# Shaping an antibody against a DUF4031 domain-containing protein

The surface that this antibody Fv covers on its target, a DUF4031 domain-containing protein, is made of helices and loops that present aromatic, polar and charged side chains. Every structure and effect described here is a prediction, with no binding measurement behind it.

Target sequence: MENLTYITDKKRHLICEPYSLENLHRMAVELNINACWFHGGKYPHYDIPKRRIADIEERCKIVRPRELLQIIKDNQ

Starting antibody: VH: EVQLVESGPALVKPTQTLTLTCSFSGFDDDDDDAPDSWIRQPPGKALEWLALISDTDDSGYITYSSSLKTRLTISKDTSKSQVVLTMTNMDPVDTATYYCARIEEASEGGEIDKILWGRGTLVTVSS VL: QPVLTQPPSASGTPGQRVTISCSGSSSLIGFISVSWYQQVPGTAPKLLIYGNTKRHSGVPDRFSGSKSATSASLAISGLQSEDEADYYCAAYDLSSNTYYVFGGGTKLTVL

This is the structural model for those sequences.
């Protein structure tokens, strides 16, 4: 089981590296984020619940929104 | 303390449009982004999820049951603490108890929280 | 659209252990979290188990949940007369536009 790096853009978008759908859902379990926060459209990611912003962001690498999007695109 | 209350007509004629409103109260401002759902249960039958809506800001997210998608519209007005479901072309088979529901998230570092259900409202579609 | 299948009924006598199964139409692919609800007729469903195995606050420890790649189970040990109810599994379907999929429900009779 590989270690995940959690990544956010401080706009409530949350992904991980290595990026995959499996790892996104594993990340949600590790962070206790309900699956209803998953957005499975063109750029799959989780949203950070508003009440969880402070505690989850402390566990994340912060990137710019374009960088977050590029990570998703590079692994599609 | 925390409440979800469904309101709308108890009786609808076939082909009419159903509009249901969920009013929620007792929630903190930190919970105003929690996703809201509509779920129904025909008498003596299983629960059926209908629609979900989250934030109404730029990253808002809406999804519908695939079999009912063309008949459903969900909207959320956080200023009124309301979520509204519209379902077109009602038929007697749509007779059911309709529930609204919200995910209640745990505070900092907590476990995945629970769905909070309203009491439900029975909608009868008479032929 | 994915379907969760439950036996339509189950029964037991007080003190027995009963198990209610929940399986997907082909597999539980895309279902990462199974929850279980108890519904007494005329009332809204009540959460028992979430996250496959975690008991909701106030739920007795005689209720337990488990999940494999192909199925999930609710077990009730030390069966009591007040356990007579309808039981539903639900899962969040991450492979489609549908967030919640409910099983068909199991009517538990306590003899």

Residues are numbered sequentially along each chain, not by an antibody convention. Each mutant is compared with the parent, meaning the best design so far.

## 1. Heavy-chain G109→W

Heavy-chain G109→W, in CDR-H3, reduces predicted binding. The glycine only grazes target N32 and R52, and the tryptophan cannot be placed reliably, so its contacts are unknown. A large indole ring may be hard to accommodate at this point in the loop. The parent stays.

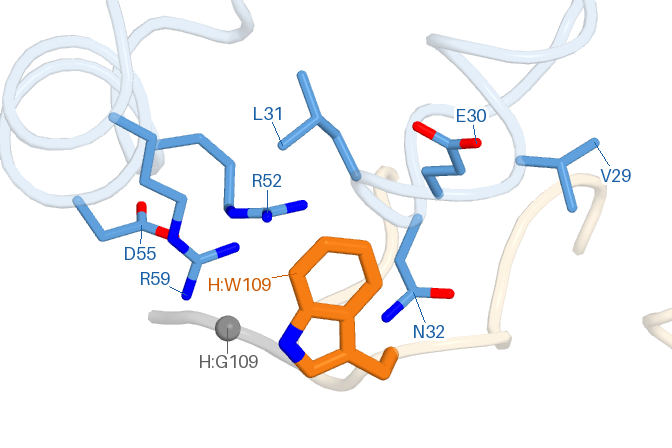
Heavy-chain G109→W is laid onto the parent's pose, with the old side chain gray, the new one orange and target residues, including N32 and R52, blue. Throughout, dashed lines are the polar contacts of just the one model drawn; the text follows the consensus of the predictions, so the two can differ.

## 2. Heavy-chain P35→F and light-chain Y99→E

With heavy-chain P35→F in CDR-H1 and light-chain Y99→E in CDR-L3, predicted binding is essentially unchanged. Phenylalanine rests against target C36 and W37 as proline does, while neither light-chain residue makes a lasting contact. Nearby, heavy-chain D33 trades its salt bridge to target R12 for contacts with target P49 and R51, so gains and losses may cancel. Neither change is kept.

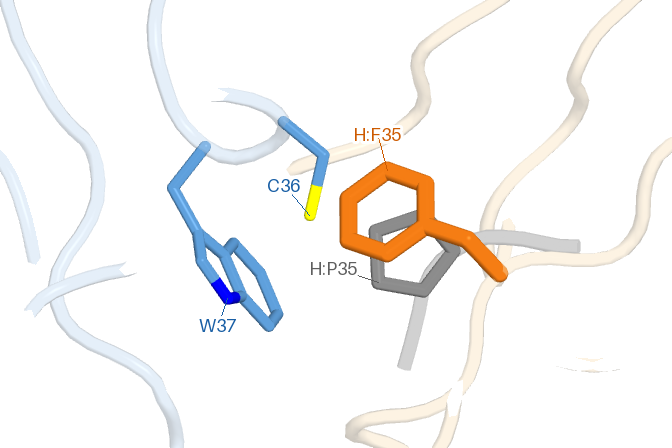
Heavy-chain P35→F is shown with target C36 and W37.

## 3. Heavy-chain I112→F and light-chain Y99→L

Pairing heavy-chain I112→F in CDR-H3 with light-chain Y99→L leaves predicted binding about the same. The isoleucine lies against target N34, whereas the phenylalanine hydrogen-bonds to it through the backbone, an interaction that needs no aromatic ring. Light-chain position 99 again stays out of steady contact, and the parent stands.

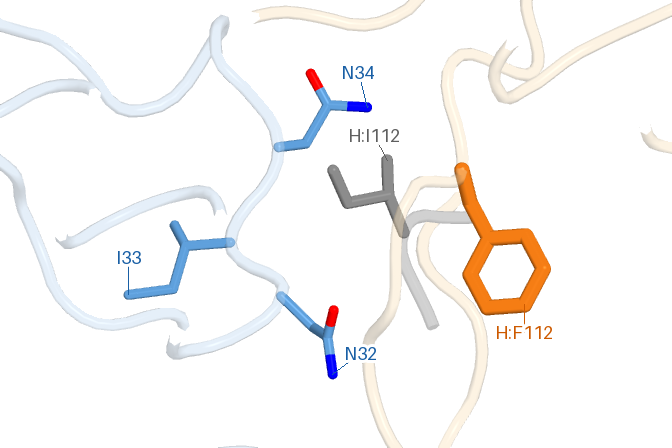
Heavy-chain I112→F is shown with target N32, I33 and N34.

## 4. Heavy-chain S54→R

Heavy-chain S54→R, in CDR-H2, improves predicted binding. Serine has no stable hold on the target. Arginine lies against target W37, hydrogen-bonds to the backbone of target C36 and W37, and forms a salt bridge with target D47. Its length and positively charged guanidinium group probably explain the gain, since this patch offers an acid and backbone acceptors beside an aromatic ring. The mutant becomes the parent.

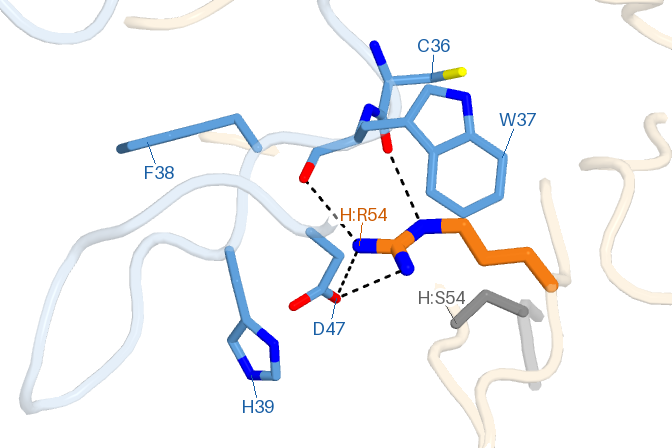
Heavy-chain S54→R is shown with target C36, W37, F38 and D47.

## 5. Heavy-chain P35→I

With heavy-chain P35→I, predicted binding is reduced. Proline meets target C36 and W37, but isoleucine keeps only C36. CDR-H3 also loses packing against target N32, C36 and P49. Isoleucine branches close to the backbone, which may disturb the fit of its neighbors. The change is dropped.

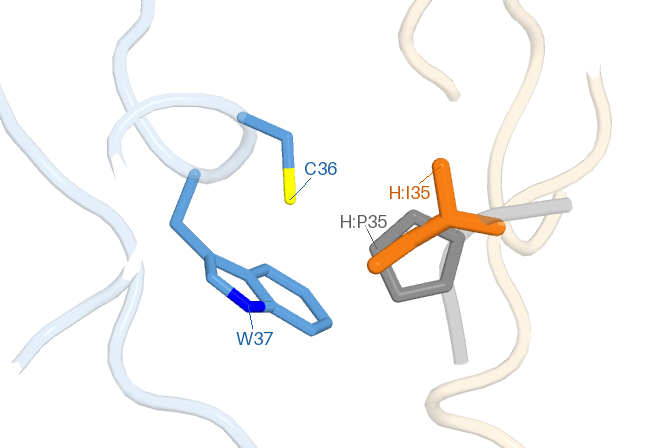
Heavy-chain P35→I is shown with target C36 and W37.

## 6. Heavy-chain I112→V

Heavy-chain I112→V makes little difference to predicted binding. In the current parent, isoleucine touches target N32, I33 and N34. Valine, one carbon smaller, gives up target I33 but adds a hydrogen bond from its backbone to target N34, and light-chain F31 settles against target H25. The exchange appears even, and isoleucine stays in the parent.

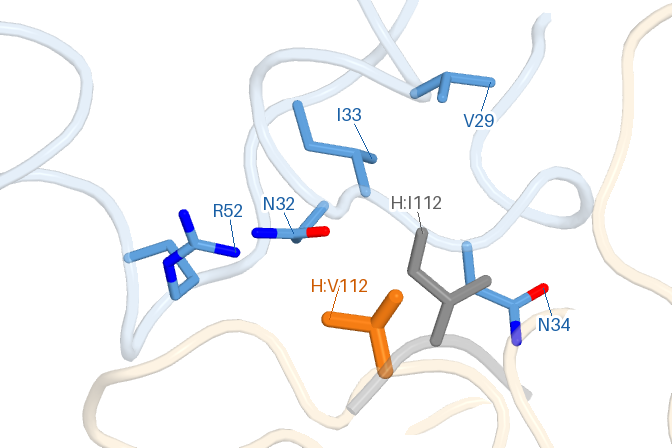
Heavy-chain I112→V is shown with target N32, I33 and N34.

## 7. Heavy-chain D33→N

After heavy-chain D33→N in CDR-H1, predicted binding is roughly unchanged. Aspartate pairs with target R12, lies against target W37 and K50, and hydrogen-bonds to the backbone of that lysine. Neutral asparagine retains only the packing with target K50. Heavy-chain D55 takes over the salt bridge to target R12, which may cushion the loss. The change is not kept.

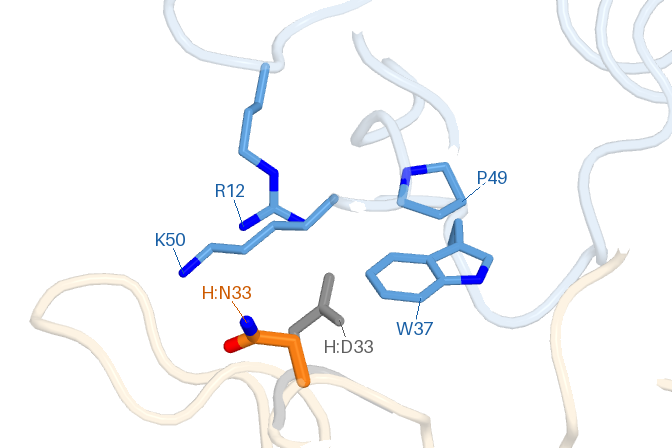
Heavy-chain D33→N is shown with target R12, W37 and K50.

## 8. Heavy-chain D31→N and light-chain L94→I

Heavy-chain D31→N in CDR-H1 and light-chain L94→I in CDR-L3 together leave predicted binding much as it is. Asparagine still touches target R51 but lacks the charge for a salt bridge, which heavy-chain D30 now supplies. Isoleucine keeps leucine's contact with target H25 and loses target F38. Neighboring acids again seem able to cover for each other. The parent is retained.

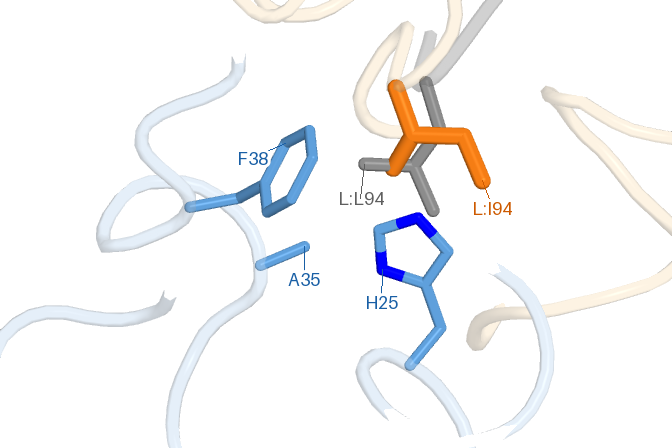
Light-chain L94→I is shown with target H25, A35 and F38.

## 9. Heavy-chain G109→S and light-chain F31→Y

For heavy-chain G109→S with light-chain F31→Y in CDR-L1, predicted binding is effectively unchanged. Serine preserves the backbone hydrogen bond that glycine makes to target N32 in this parent. The phenylalanine only brushes target V29, while the tyrosine leans on target E22, with no evident net benefit. Neither change goes forward.

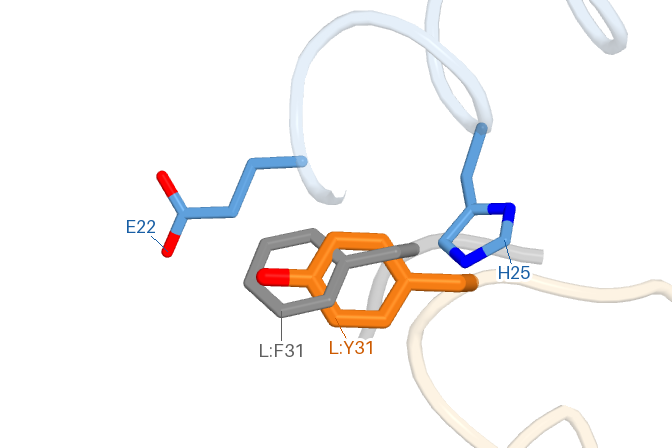
Light-chain F31→Y is shown with target E22 and H25.

## 10. Heavy-chain G109→S and G110→T

When heavy-chain G109→S is combined with heavy-chain G110→T, predicted binding is improved. Local contacts do not explain this: position 109 keeps its backbone hydrogen bond to target N32, and position 110 still only skims that residue. Elsewhere, heavy-chain R54 and D57 gain packing against target D47 and R12, respectively, while heavy-chain I112 loses target N34.

Replacing adjacent glycines may stiffen CDR-H3 in a useful shape. Mutant 9 hints that serine is not sufficient, but threonine is not tested alone. Both changes enter the parent.

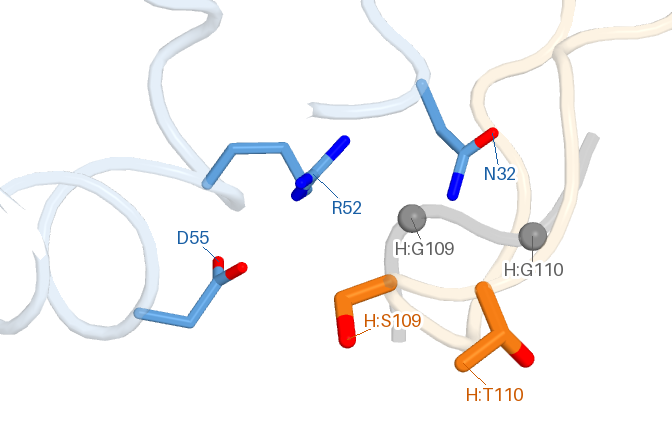
Heavy-chain G109→S and G110→T are shown with target N32, R52 and D55.

## 11. Heavy-chain Y61→M

Heavy-chain Y61→M, in CDR-H2, gives reduced predicted binding. Tyrosine sits against target H39, whereas methionine makes only glancing contact with target C36 and F38. The packing just gained by heavy-chain R54 and D57 also disappears. A flat, rigid ring probably suits the histidine better than a flexible chain does, and tyrosine is retained.

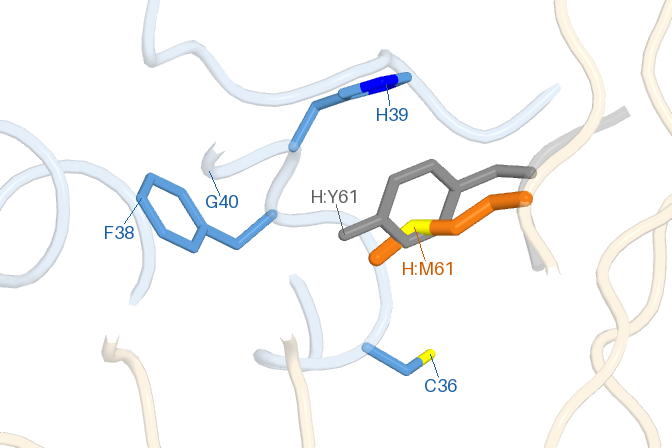
Heavy-chain Y61→M is shown with target C36, F38 and H39.

## 12. Heavy-chain D33→P and light-chain F31→Y

With heavy-chain D33→P and light-chain F31→Y, predicted binding is greatly reduced. Proline loses the aspartate's hold on target R12 and W37 and scarcely reaches target K50. Heavy-chain D31 and D32 also lose their salt bridges to target R51 and K50. The light-chain tyrosine gains contact with target E22 and H25.

Since mutant 9 tolerates that tyrosine, proline is the likelier cause. Asparagine is tolerated at heavy-chain position 33, so the trouble may be proline's constraint on the backbone more than the missing charge. Both changes are discarded.

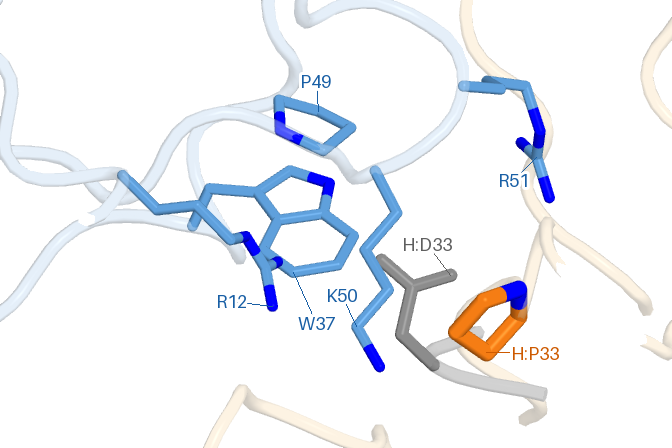
Heavy-chain D33→P is shown with target R12, W37, K50 and R51.

## 13. Heavy-chain I112→V and light-chain D93→Y

Combining heavy-chain I112→V with light-chain D93→Y in CDR-L3 improves predicted binding. Neither position has a persistent target contact in parent or mutant, so the effect appears indirect. Light-chain Y92 gains packing and a hydrogen bond with target N34, and heavy-chain S109 bonds to target R59, although heavy-chain D57 releases target R12.

Valine alone is neutral in mutant 6, which points toward the new tyrosine adjusting CDR-L3, though that comparison involves a different parent. Both changes are carried forward.

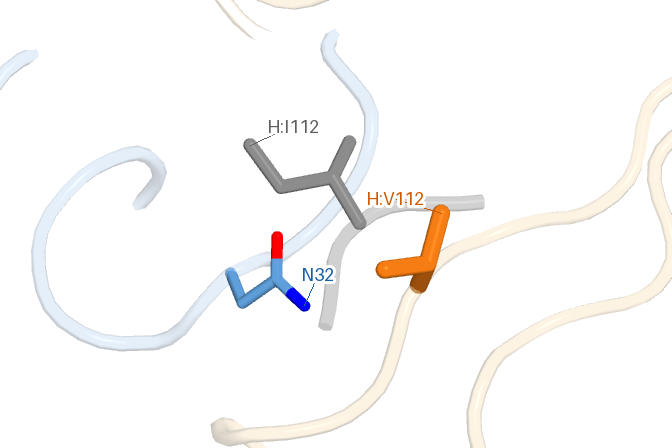
Heavy-chain I112→V is shown with target N32.

## 14. Heavy-chain P35→V

Heavy-chain P35→V reduces predicted binding. Valine, like proline, touches target C36 and W37, so its own contacts do not account for the result. Surrounding contacts shift, with heavy-chain D31 losing its salt bridge to target R51 and heavy-chain E105 its packing with target W37, while other salt bridges form. Valine and isoleucine both branch at the β-carbon and the tolerated phenylalanine does not, suggesting that such branching fits poorly here. Proline stays.

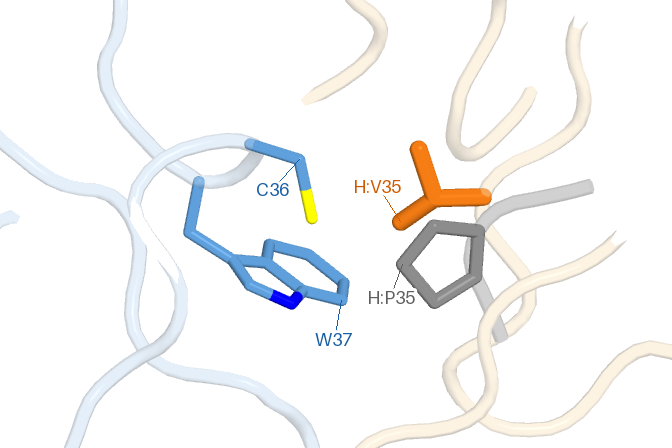
Heavy-chain P35→V is shown with target C36 and W37.

## 15. Heavy-chain D28→G and light-chain S95→V and S96→T

With heavy-chain D28→G in CDR-H1 and light-chain S95→V and S96→T in CDR-L3, predicted binding is improved. Glycine gives up a salt bridge to target R51, but heavy-chain D30 forms one instead. Light-chain position 95 shifts its faint contact from target F38 and G40 to target L21, and position 96 keeps its backbone hydrogen bond to the backbone of target G41.

Heavy-chain D55 now pairs with target R12 and heavy-chain Y61 bonds to the backbone of target G40, while the hydrogen bonds gained in mutant 13 disappear. The loops may be settling into a better overall fit, but no single change can be credited. All three are kept.

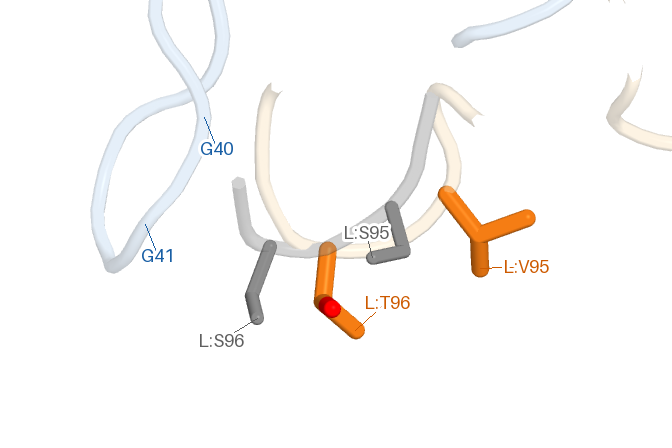
Light-chain S95→V and S96→T are shown with target G40 and G41.

## 16. Light-chain I32→V and T98→S

Light-chain I32→V in CDR-L1 and T98→S in CDR-L3 sharply reduce predicted binding. Valine still meets target H25. Serine keeps the hydrogen bond to the backbone of target F38 but lacks threonine's methyl group and loses contact with target C36. Heavy-chain R54 and Y61 also lose hydrogen bonds to the backbone of target F38 and G40. The methyl may help seat this region, although the two changes are not separated. The parent stands.

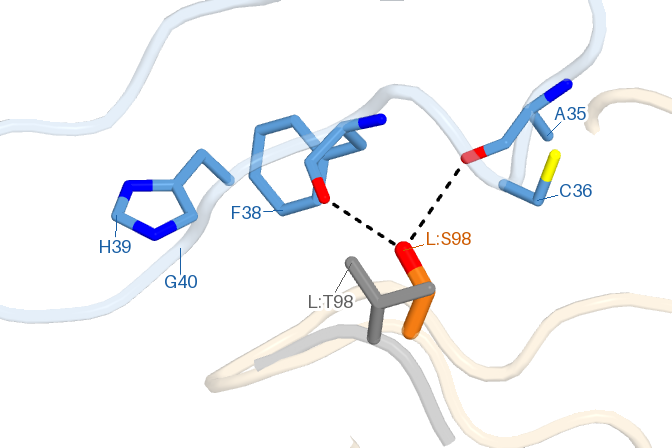
Light-chain T98→S is shown with target C36, F38 and G40.

## 17. Heavy-chain R54→T and Y61→S

After heavy-chain R54→T and Y61→S, predicted binding is greatly reduced. Threonine still touches target W37 but loses the salt bridge to target D47 and the hydrogen bonds to the target backbone from C36 to F38. Serine hardly reaches target H39 and no longer bonds to target G40. Mutants 4 and 11 suggest that both shortened side chains contribute to the loss. Neither change is kept.

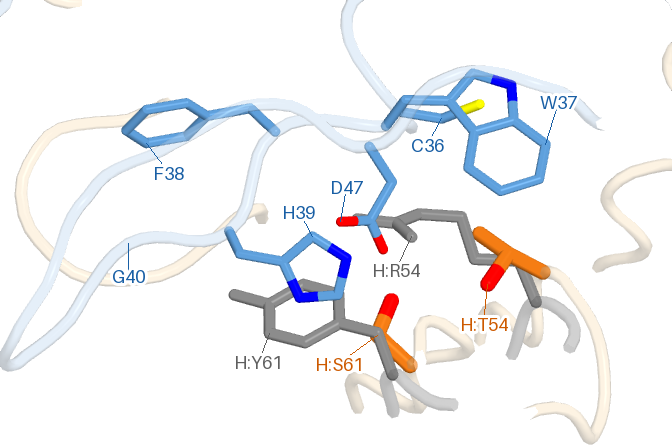
Heavy-chain R54→T and Y61→S are shown with target W37, H39, G40 and D47.

## 18. Heavy-chain T56→I

Heavy-chain T56→I, in CDR-H2, leaves predicted binding virtually unchanged. Neither threonine nor isoleucine engages the target steadily, so the added hydrophobic surface apparently has nothing to bury itself against. The parent is retained.

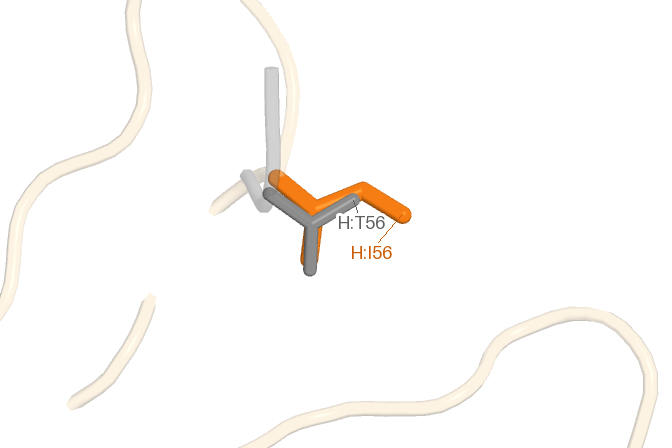
Heavy-chain T56→I is shown with no target residue close enough to draw.

## What this target wants from a binder

Mutant 15 is the best design overall, with a confidently modelled interface and predicted binding greatly improved over the start. It carries heavy-chain D28→G, S54→R, G109→S, G110→T and I112→V, and light-chain D93→Y, S95→V and S96→T.

Final antibody: VH: EVQLVESGPALVKPTQTLTLTCSFSGFGDDDDDAPDSWIRQPPGKALEWLALIRDTDDSGYITYSSSLKTRLTISKDTSKSQVVLTMTNMDPVDTATYYCARIEEASESTEVDKILWGRGTLVTVSS VL: QPVLTQPPSASGTPGQRVTISCSGSSSLIGFISVSWYQQVPGTAPKLLIYGNTKRHSGVPDRFSGSKSATSASLAISGLQSEDEADYYCAAYYLVTNTYYVFGGGTKLTVL

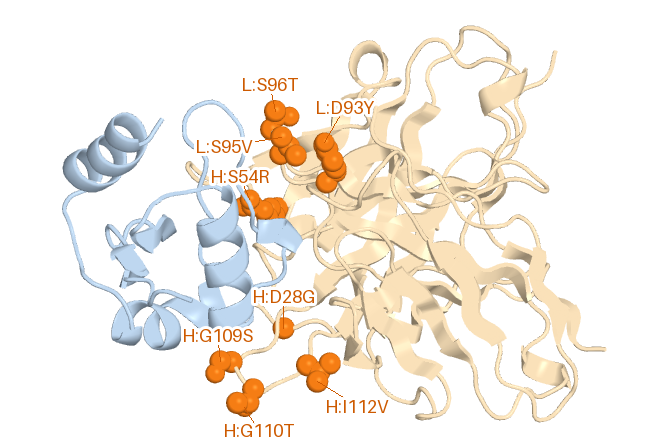
The final complex is shown with the target pale blue, the antibody pale orange and the side chains that differ from the start as orange spheres.

The predictions favor a close fit around the target stretch from C36 to G40. The clearest preferences are a long, positive arginine at heavy-chain position 54, reaching the target backbone and target D47, and an aromatic tyrosine at heavy-chain position 61, beside target H39. Heavy-chain P35 and I103 and light-chain Y92 and T98 supply nonpolar contact around target C36, while hydrophobic light-chain I32 and L94 cover target H25.

Opposite target R12, K50 and R51, the predictions favor acidic side chains at heavy-chain positions 30 to 33, 55 and 57, though some can stand in for one another. Near target N32, they favor the small polar pair of heavy-chain S109 and T110.

Changes predicted to be worth avoiding in the heavy chain are tryptophan at 109, isoleucine or valine at 35, loss of the long arginine at 54 or the ring at 61, and probably proline at 33. In the light chain, the predictions argue against trimming I32 and T98 together, however conservative each change looks.